# Fitting a nanobody to FliW, mutation by mutation

The chemical problem at this site is how to cover greasy side chains while accommodating the charges beside them. The target is the flagellar assembly factor FliW, and the site combines helices and loops, with methionine, leucine and isoleucine close to lysine and arginine. The structures and binding effects below are all model predictions, and experiments might disagree with them.

Target sequence: MKKIKTKPYGEIEVSERQRIYFPEGIIGFEDVKYYYLLDSREGPFYWLQAESIPELAFLLVNPRLFMEDYELMVREEDIKSLNPESKDDIIDFAIVTVPEDPSRISANLMGPIIINRKTKVAKQVISLNEKYTVKHYILDEMKKRNANLVKSR

Starting nanobody (VHH): QVQLVESGGGLVQAGGSLRLSCAASGRTSSLIVMGWFRQAPGKERESVAAIILLLGITHYADSVKGRFTISRDNSKNTVYLQMNSLKPEDTAVYYCAASSDYDDFILGLELYWGQGTQVTVSS

Predicted complex (target, then binder):
Amino acid sequence: MKKIKTKPYGEIEVSERQRIYFPEGIIGFEDVKYYYLLDSREGPFYWLQAESIPELAFLLVNPRLFMEDYELMVREEDIKSLNPESKDDIIDFAIVTVPEDPSRISANLMGPIIINRKTKVAKQVISLNEKYTVKHYILDEMKKRNANLVKSR
Amino acid sequence: QVQLVESGGGLVQAGGSLRLSCAASGRTSSLIVMGWFRQAPGKERESVAAIILLLGITHYADSVKGRFTISRDNSKNTVYLQMNSLKPEDTAVYYCAASSDYDDFILGLELYWGQGTQVTVSS
Repeated sequence: MKKIKTKPYGEIEVSERQRIYFPEGIIGFEDVKYYYLLDSREGPFYWLQAESIPELAFLLVNPRLFMEDYELMVREEDIKSLNPESKDDIIDFAIVTVPEDPSRISANLMGPIIINRKTKVAKQVISLNEKYTVKHYILDEMKKRNANLVKSR
Repeated sequence: QVQLVESGGGLVQAGGSLRLSCAASGRTSSLIVMGWFRQAPGKERESVAAIILLLGITHYADSVKGRFTISRDNSKNTVYLQMNSLKPEDTAVYYCAASSDYDDFILGLELYWGQGTQVTVSS
């Protein structure tokens, strides 16, 4: 157990099991390599908190929460570079932006985060899905999902 | 086909606190947002607080920021409004509301409504 300072929660205790290594960093922050993945108690989000920079944290979400047909389509070499033993070793997230107007909360589906859950090595990659952009409005996607549920009856 | 039932209203002295509850039943799986409106005598109904159910993201009217907190318990299909530091200006009938569309909720359009619960703040 170790204490770190975090953006959302102040100083907290974390375990080594929560530590994630980004050998190439995240776009815009390439020299920051170590993060902690923190659960949110009040919602579906995770915080990816930089180990040594309290002000640097990314909000993450599983896109399947708001997009039923979400498909992680990335280059085969991006998956292989994480050395998974099976496909189930890879988990993925989208980075979320929370603006001042909450109706405009968005997810970056073009630049997902992928993590090998066993080795705790991660990278930000580029989606091959041509429909995905850096700014998908989450409420718009949920509205589409609800419309499809009504039609499927 | 959504029913909303409020509880927790009453009479309280200025500076006091109350907690309102709203339980949703029926076809709740399509709901995106729930929240509270209020209407004082002789005034138009106004938005107070909203919460996006799956995301937990909240919005408040300027007049209640820092004093009121909206929360939800999705396992019970219930939202709560914790009202602290109450003022006589907060006296109103408080209505629970729900929608499958966030923009409709903010505009007060095509909402499911509860029956309302009276909150009275004495000076």

Numbering is sequential along each chain and follows no antibody scheme. Mutations are always in the binder, and each variant is built from and compared with the running best, initially the starting nanobody.

## 1. L54Q

Binder L54, in CDR2, rests against the target's helical M142. With glutamine there, the design is predicted to bind better and becomes the running best.

Q54 lightly brushes target P44, L65, M142 and R145, while binder I57 gains contact with target P102. A polar amide may suit this border between grease and charge better than leucine does.

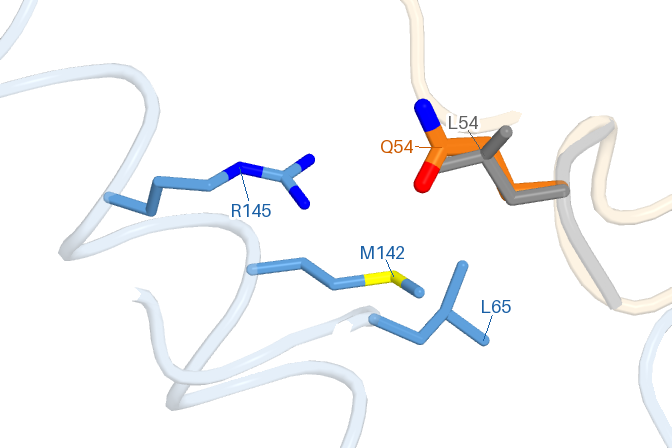
L54Q near target L65, M142 and R145, with the old side chain gray, the new one orange and target residues blue. These views use one predicted model apiece and draw its polar contacts as dashes; the text goes by what most predictions agree on, which may be fewer bonds.

## 2. I52V and Q54Y

Both mutations are in CDR2, where I52 contacts target L139 and Q54 skims the area around target M142. Predicted binding is far worse, so neither is kept.

The model cannot place this variant reliably. Valine may leave a gap or tyrosine may crowd the helix, but the pair cannot be separated.

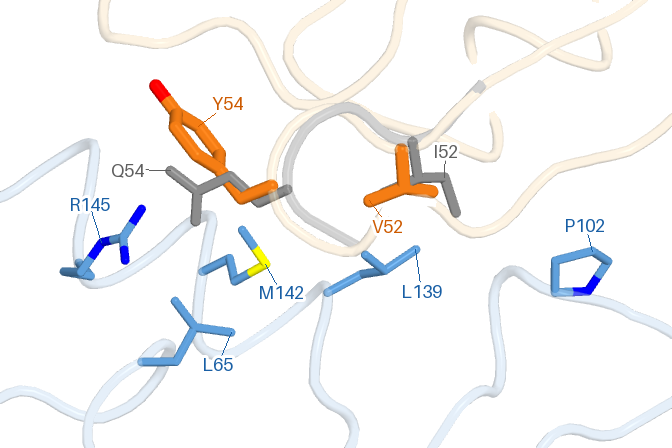
Q54Y and I52V with target L65, P102, L139, M142 and R145.

## 3. S29A and L55D

S29 in CDR1 grazes target N146, and L55 in CDR2 nestles among target F45, I105, I138 and M142. This variant is predicted to bind far worse and is dropped.

No trustworthy binding geometry emerges. Burying a carboxylate in a hydrophobic pocket is costly, which makes L55D the likelier cause, though it is not tested alone.

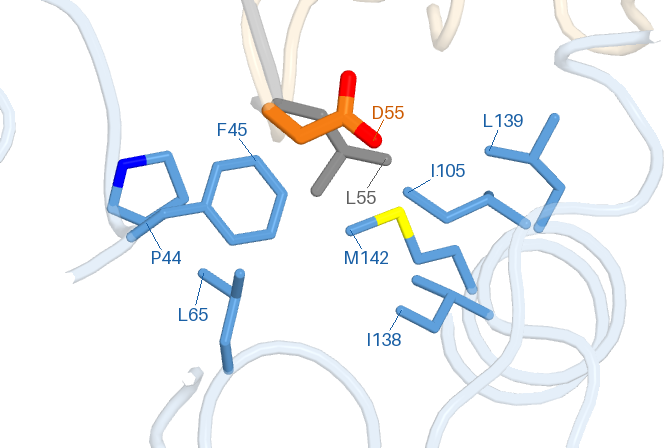
L55D, laid onto the earlier design's pose, among target P44, F45, L65, I105, I138, L139 and M142.

## 4. Y102W

Binder Y102, in CDR3, lies against target P102, S103 and L139. Tryptophan leaves predicted binding about the same, and tyrosine stays.

W102 covers the same residues. Binder Q54 settles against target M142, while binder I57 loses target P102. Either aromatic ring seems able to serve this patch.

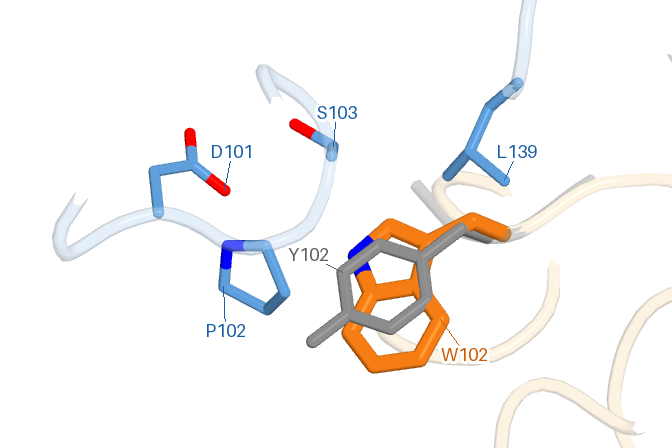
Y102W beside target D101, P102, S103 and L139.

## 5. S29G

Binder S29 has only a glancing contact with target N146. The glycine variant is predicted to bind about as well, and the running best stands.

G29 keeps that faint contact, suggesting that the serine side chain contributes little.

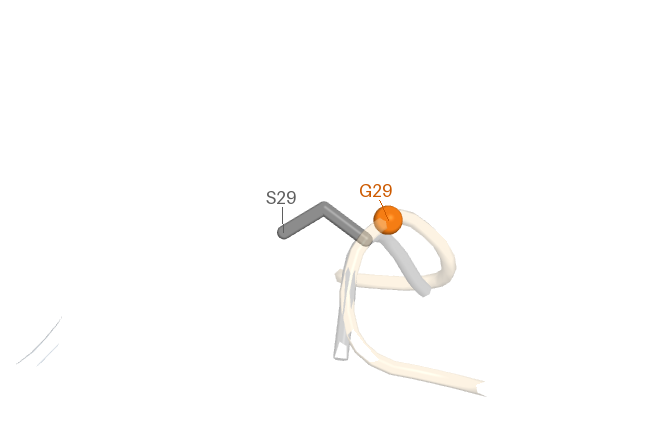
S29G, with no target residue close enough to be drawn.

## 6. S100Q and Y102V

In CDR3, S100 just reaches target K143, and Y102 covers target P102, S103 and L139. The pair is predicted to bind worse and is discarded.

Q100 remains marginal, but V102 retains only L139, and binder I57 loses target F45. Valine probably cannot span the patch as a ring does, although S100Q may share responsibility.

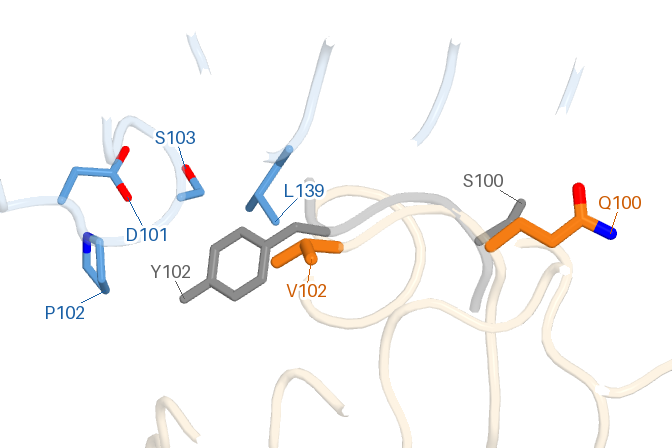
Y102V and S100Q with target D101, P102, S103 and L139.

## 7. Q54V

Binder Q54 sits loosely among target P44, L65, M142 and R145. Valine makes predicted binding worse, so glutamine remains.

V54 actually makes firmer contact with L65 and M142. Since both leucine and valine trail glutamine, I infer that polarity and reach matter more here than hydrophobic packing.

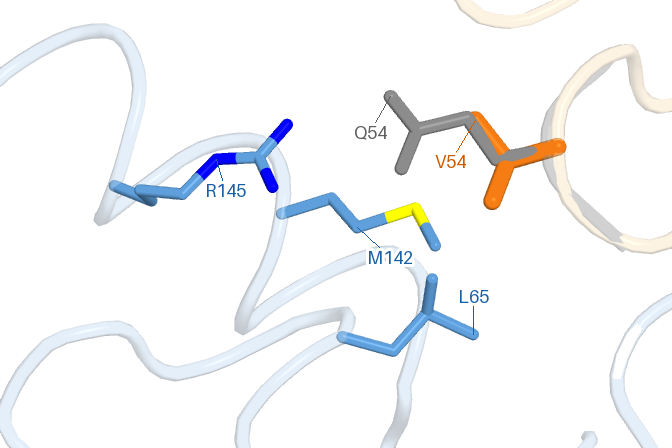
Q54V near target L65, M142 and R145.

## 8. I57F

I57 in CDR2 touches target F45, P102 and I105. Predicted binding hardly moves with phenylalanine, which is not adopted.

F57 keeps F45 and I105 but trades P102 for target V98, and binder Q54 closes onto target M142. The ring appears to exchange one nonpolar contact for another without net benefit.

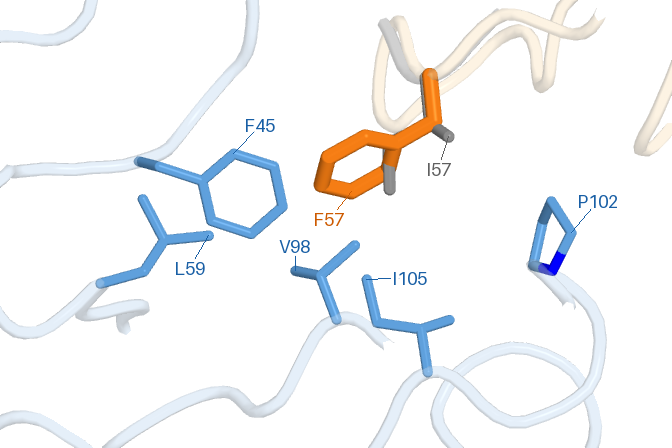
I57F with target F45, L59, V98, P102 and I105.

## 9. S29F and S30I

These neighboring CDR1 serines each make slight contact with target N146. The double mutant is predicted to bind better and takes over as the running best.

F29 lies along target L149, V150 and R153, while I30 only brushes N146 and V150. Binder I57 loses target P102 and I105. The ring's new nonpolar contact is the plausible source of the gain, but I30 arrives with it, so neither can take sole credit.

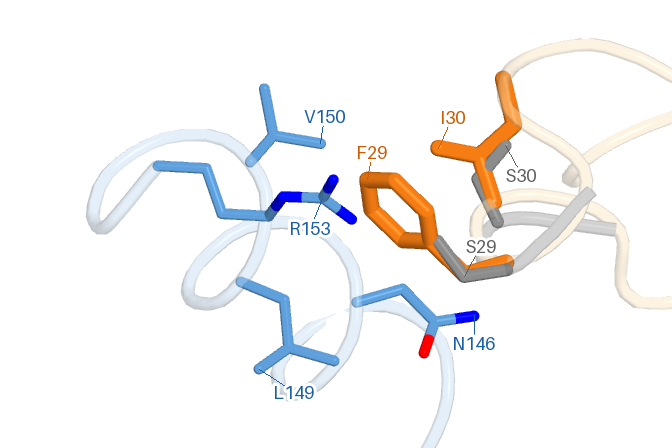
S29F and S30I beside target N146, L149, V150 and R153.

## 10. F29S and Y102L

Binder F29 covers target L149, V150 and R153, and binder Y102 covers target P102, S103 and L139. With both rings replaced, the design is predicted to bind far worse, and both are retained in the running best.

S29 merely grazes N146 and L149, whereas L102 keeps the tyrosine's partners. The lost CDR1 packing probably matters, and leucine may also be a poorer fit in a way the contacts do not reveal.

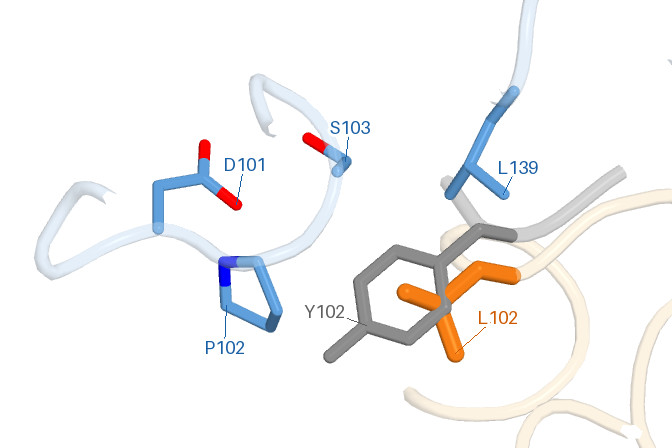
Y102L with target D101, P102, S103 and L139.

## 11. Y102R

Here the binder's tyrosine, seated on target P102, S103 and L139, is the only residue changed. Arginine is predicted to bind far worse and is set aside.

R102 still touches S103 and L139 but leaves P102, which binder I57 picks up. Aromatic rings stack well on proline, and a flexible, charged side chain is probably a poor substitute.

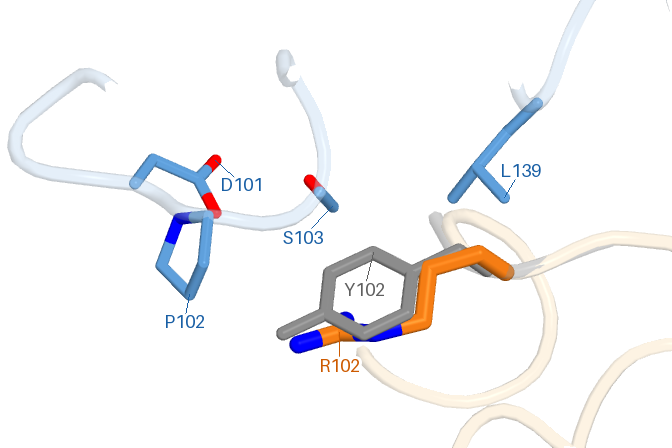
Y102R next to target D101, P102, S103 and L139.

## 12. D101K and Y102L

Binder D101, in CDR3, forms a salt bridge with target K143, and neighboring Y102 rests on target P102, S103 and L139. The prediction is for far worse binding, leaving the running best unchanged.

The model finds no convincing complex. Lysine facing lysine would turn attraction into repulsion, but the aromatic ring is lost too, so the charge reversal cannot be judged alone.

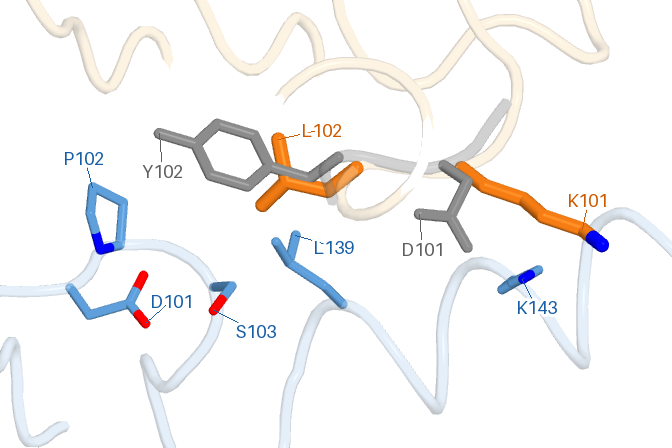
Y102L and D101K, laid onto the earlier design's pose, with target D101, P102, S103, L139 and K143.

## 13. S100D and I106M

In the binder's CDR3, S100 lies at the fringe of target K143, and I106 has no persistent contact with FliW. This variant is predicted to bind better, and both mutations join the running best.

D100 still only grazes K143, and M106 makes no lasting contact, so the contacts do not explain the gain. Extra negative charge near the lysine could help, as could a change in loop shape.

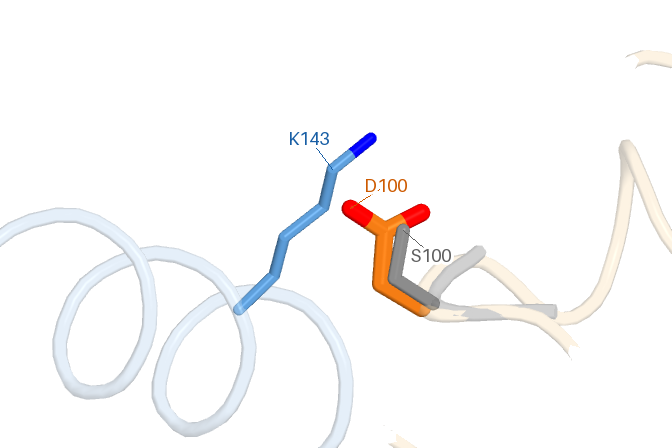
S100D near target K143.

## 14. I32F and I52W

Binder I32, in CDR1, sits against target M142 and K143, while binder I52 meets target L139. Enlarging both gives far worse predicted binding, and the isoleucines stay.

There is no dependable pose to inspect. One or both rings may be too bulky to let the nanobody seat against the helix.

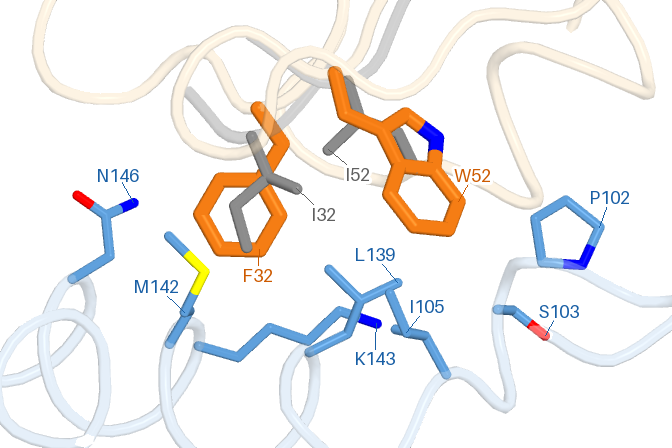
I32F and I52W with target P102, S103, I105, L139, M142, K143 and N146.

## 15. L55I and D103E

Binder L55 fills the pocket of target F45, I105, I138 and M142, and binder D103, in CDR3, lies near the like-charged target D101. The variant is predicted to bind worse and is not carried forward.

I55 touches target P44, F45 and I105 but loses I138 and M142, and binder Q54 loses a hydrogen bond to target R145. E103 makes no consistent contact. Isoleucine's earlier branching may fit the pocket less well, though D103E could contribute.

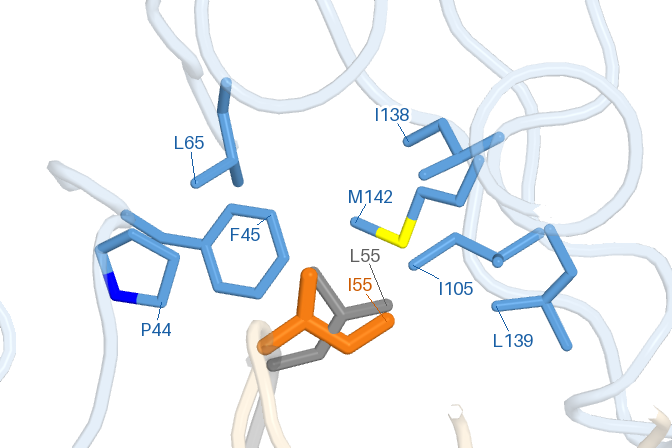
L55I among target P44, F45, L65, I105, I138, L139 and M142.

## 16. Y102W and L109E

Binder Y102 contacts target P102, S103 and L139, whereas L109, also in CDR3, has no regular partner on FliW. Predicted binding is essentially unchanged, and neither mutation is taken up.

W102 holds P102 and S103 but loses L139, and E109 stays disengaged. An aromatic ring on the proline may be enough to preserve the fit.

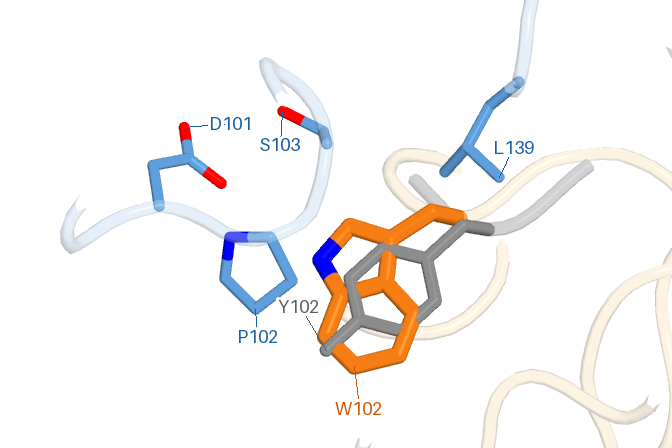
Y102W with target D101, P102, S103 and L139.

## 17. T58A and Y102W

T58 in CDR2 has no stable target contact, and binder Y102 again starts on target P102, S103 and L139. This variant is predicted to bind about as well as the running best, which stays in place.

A58 remains uninvolved, W102 keeps the tyrosine's partners, and binder I57 gains target F45. Tryptophan again looks tolerated without offering an advantage.

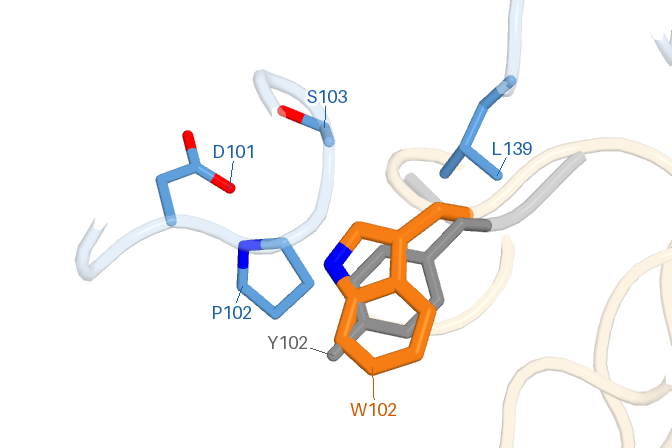
Y102W against target D101, P102, S103 and L139.

## What FliW wants from a binder

The best design overall is variant 13, carrying S29F, S30I, L54Q, S100D and I106M. It is predicted to bind far better than the start, with moderate confidence in the modelled interface.

Final sequence: QVQLVESGGGLVQAGGSLRLSCAASGRTFILIVMGWFRQAPGKERESVAAIILQLGITHYADSVKGRFTISRDNSKNTVYLQMNSLKPEDTAVYYCAASDDYDDFMLGLELYWGQGTQVTVSS

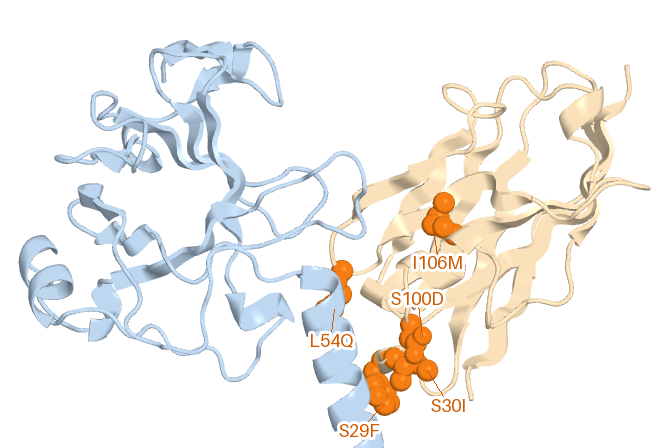
The whole final complex, with FliW pale blue, the nanobody pale orange and side chains that differ from the start as orange spheres.

The predictions favor a hydrophobic core with closely fitted side chains: binder L55 in the pocket of target F45, I105, I138 and M142, binder I32 on target M142 and K143, and binder I52 on target L139. Binder position 57 accepts isoleucine or phenylalanine. Position 102 favors an aromatic ring over target P102 and S103, and phenylalanine at 29, introduced together with I30, extends the interface to target L149 and V150.

At the edges, they favor complementary polar groups. Binder Q54 hydrogen-bonds to target R145, binder D101 pairs with target K143, and D100 adds negative charge nearby. The backbone of binder F29 hydrogen-bonds to target N146, and framework R72 does so to the backbone of target E42.

The clearest things to avoid are arginine at binder position 102 and valine at 54, each tested alone. On the weaker evidence of paired mutations, the predictions also disfavor charge or altered branching at 55, resizing at 32 and 52, tyrosine at 54, positive charge at 101 and aliphatic replacements for the ring at 102.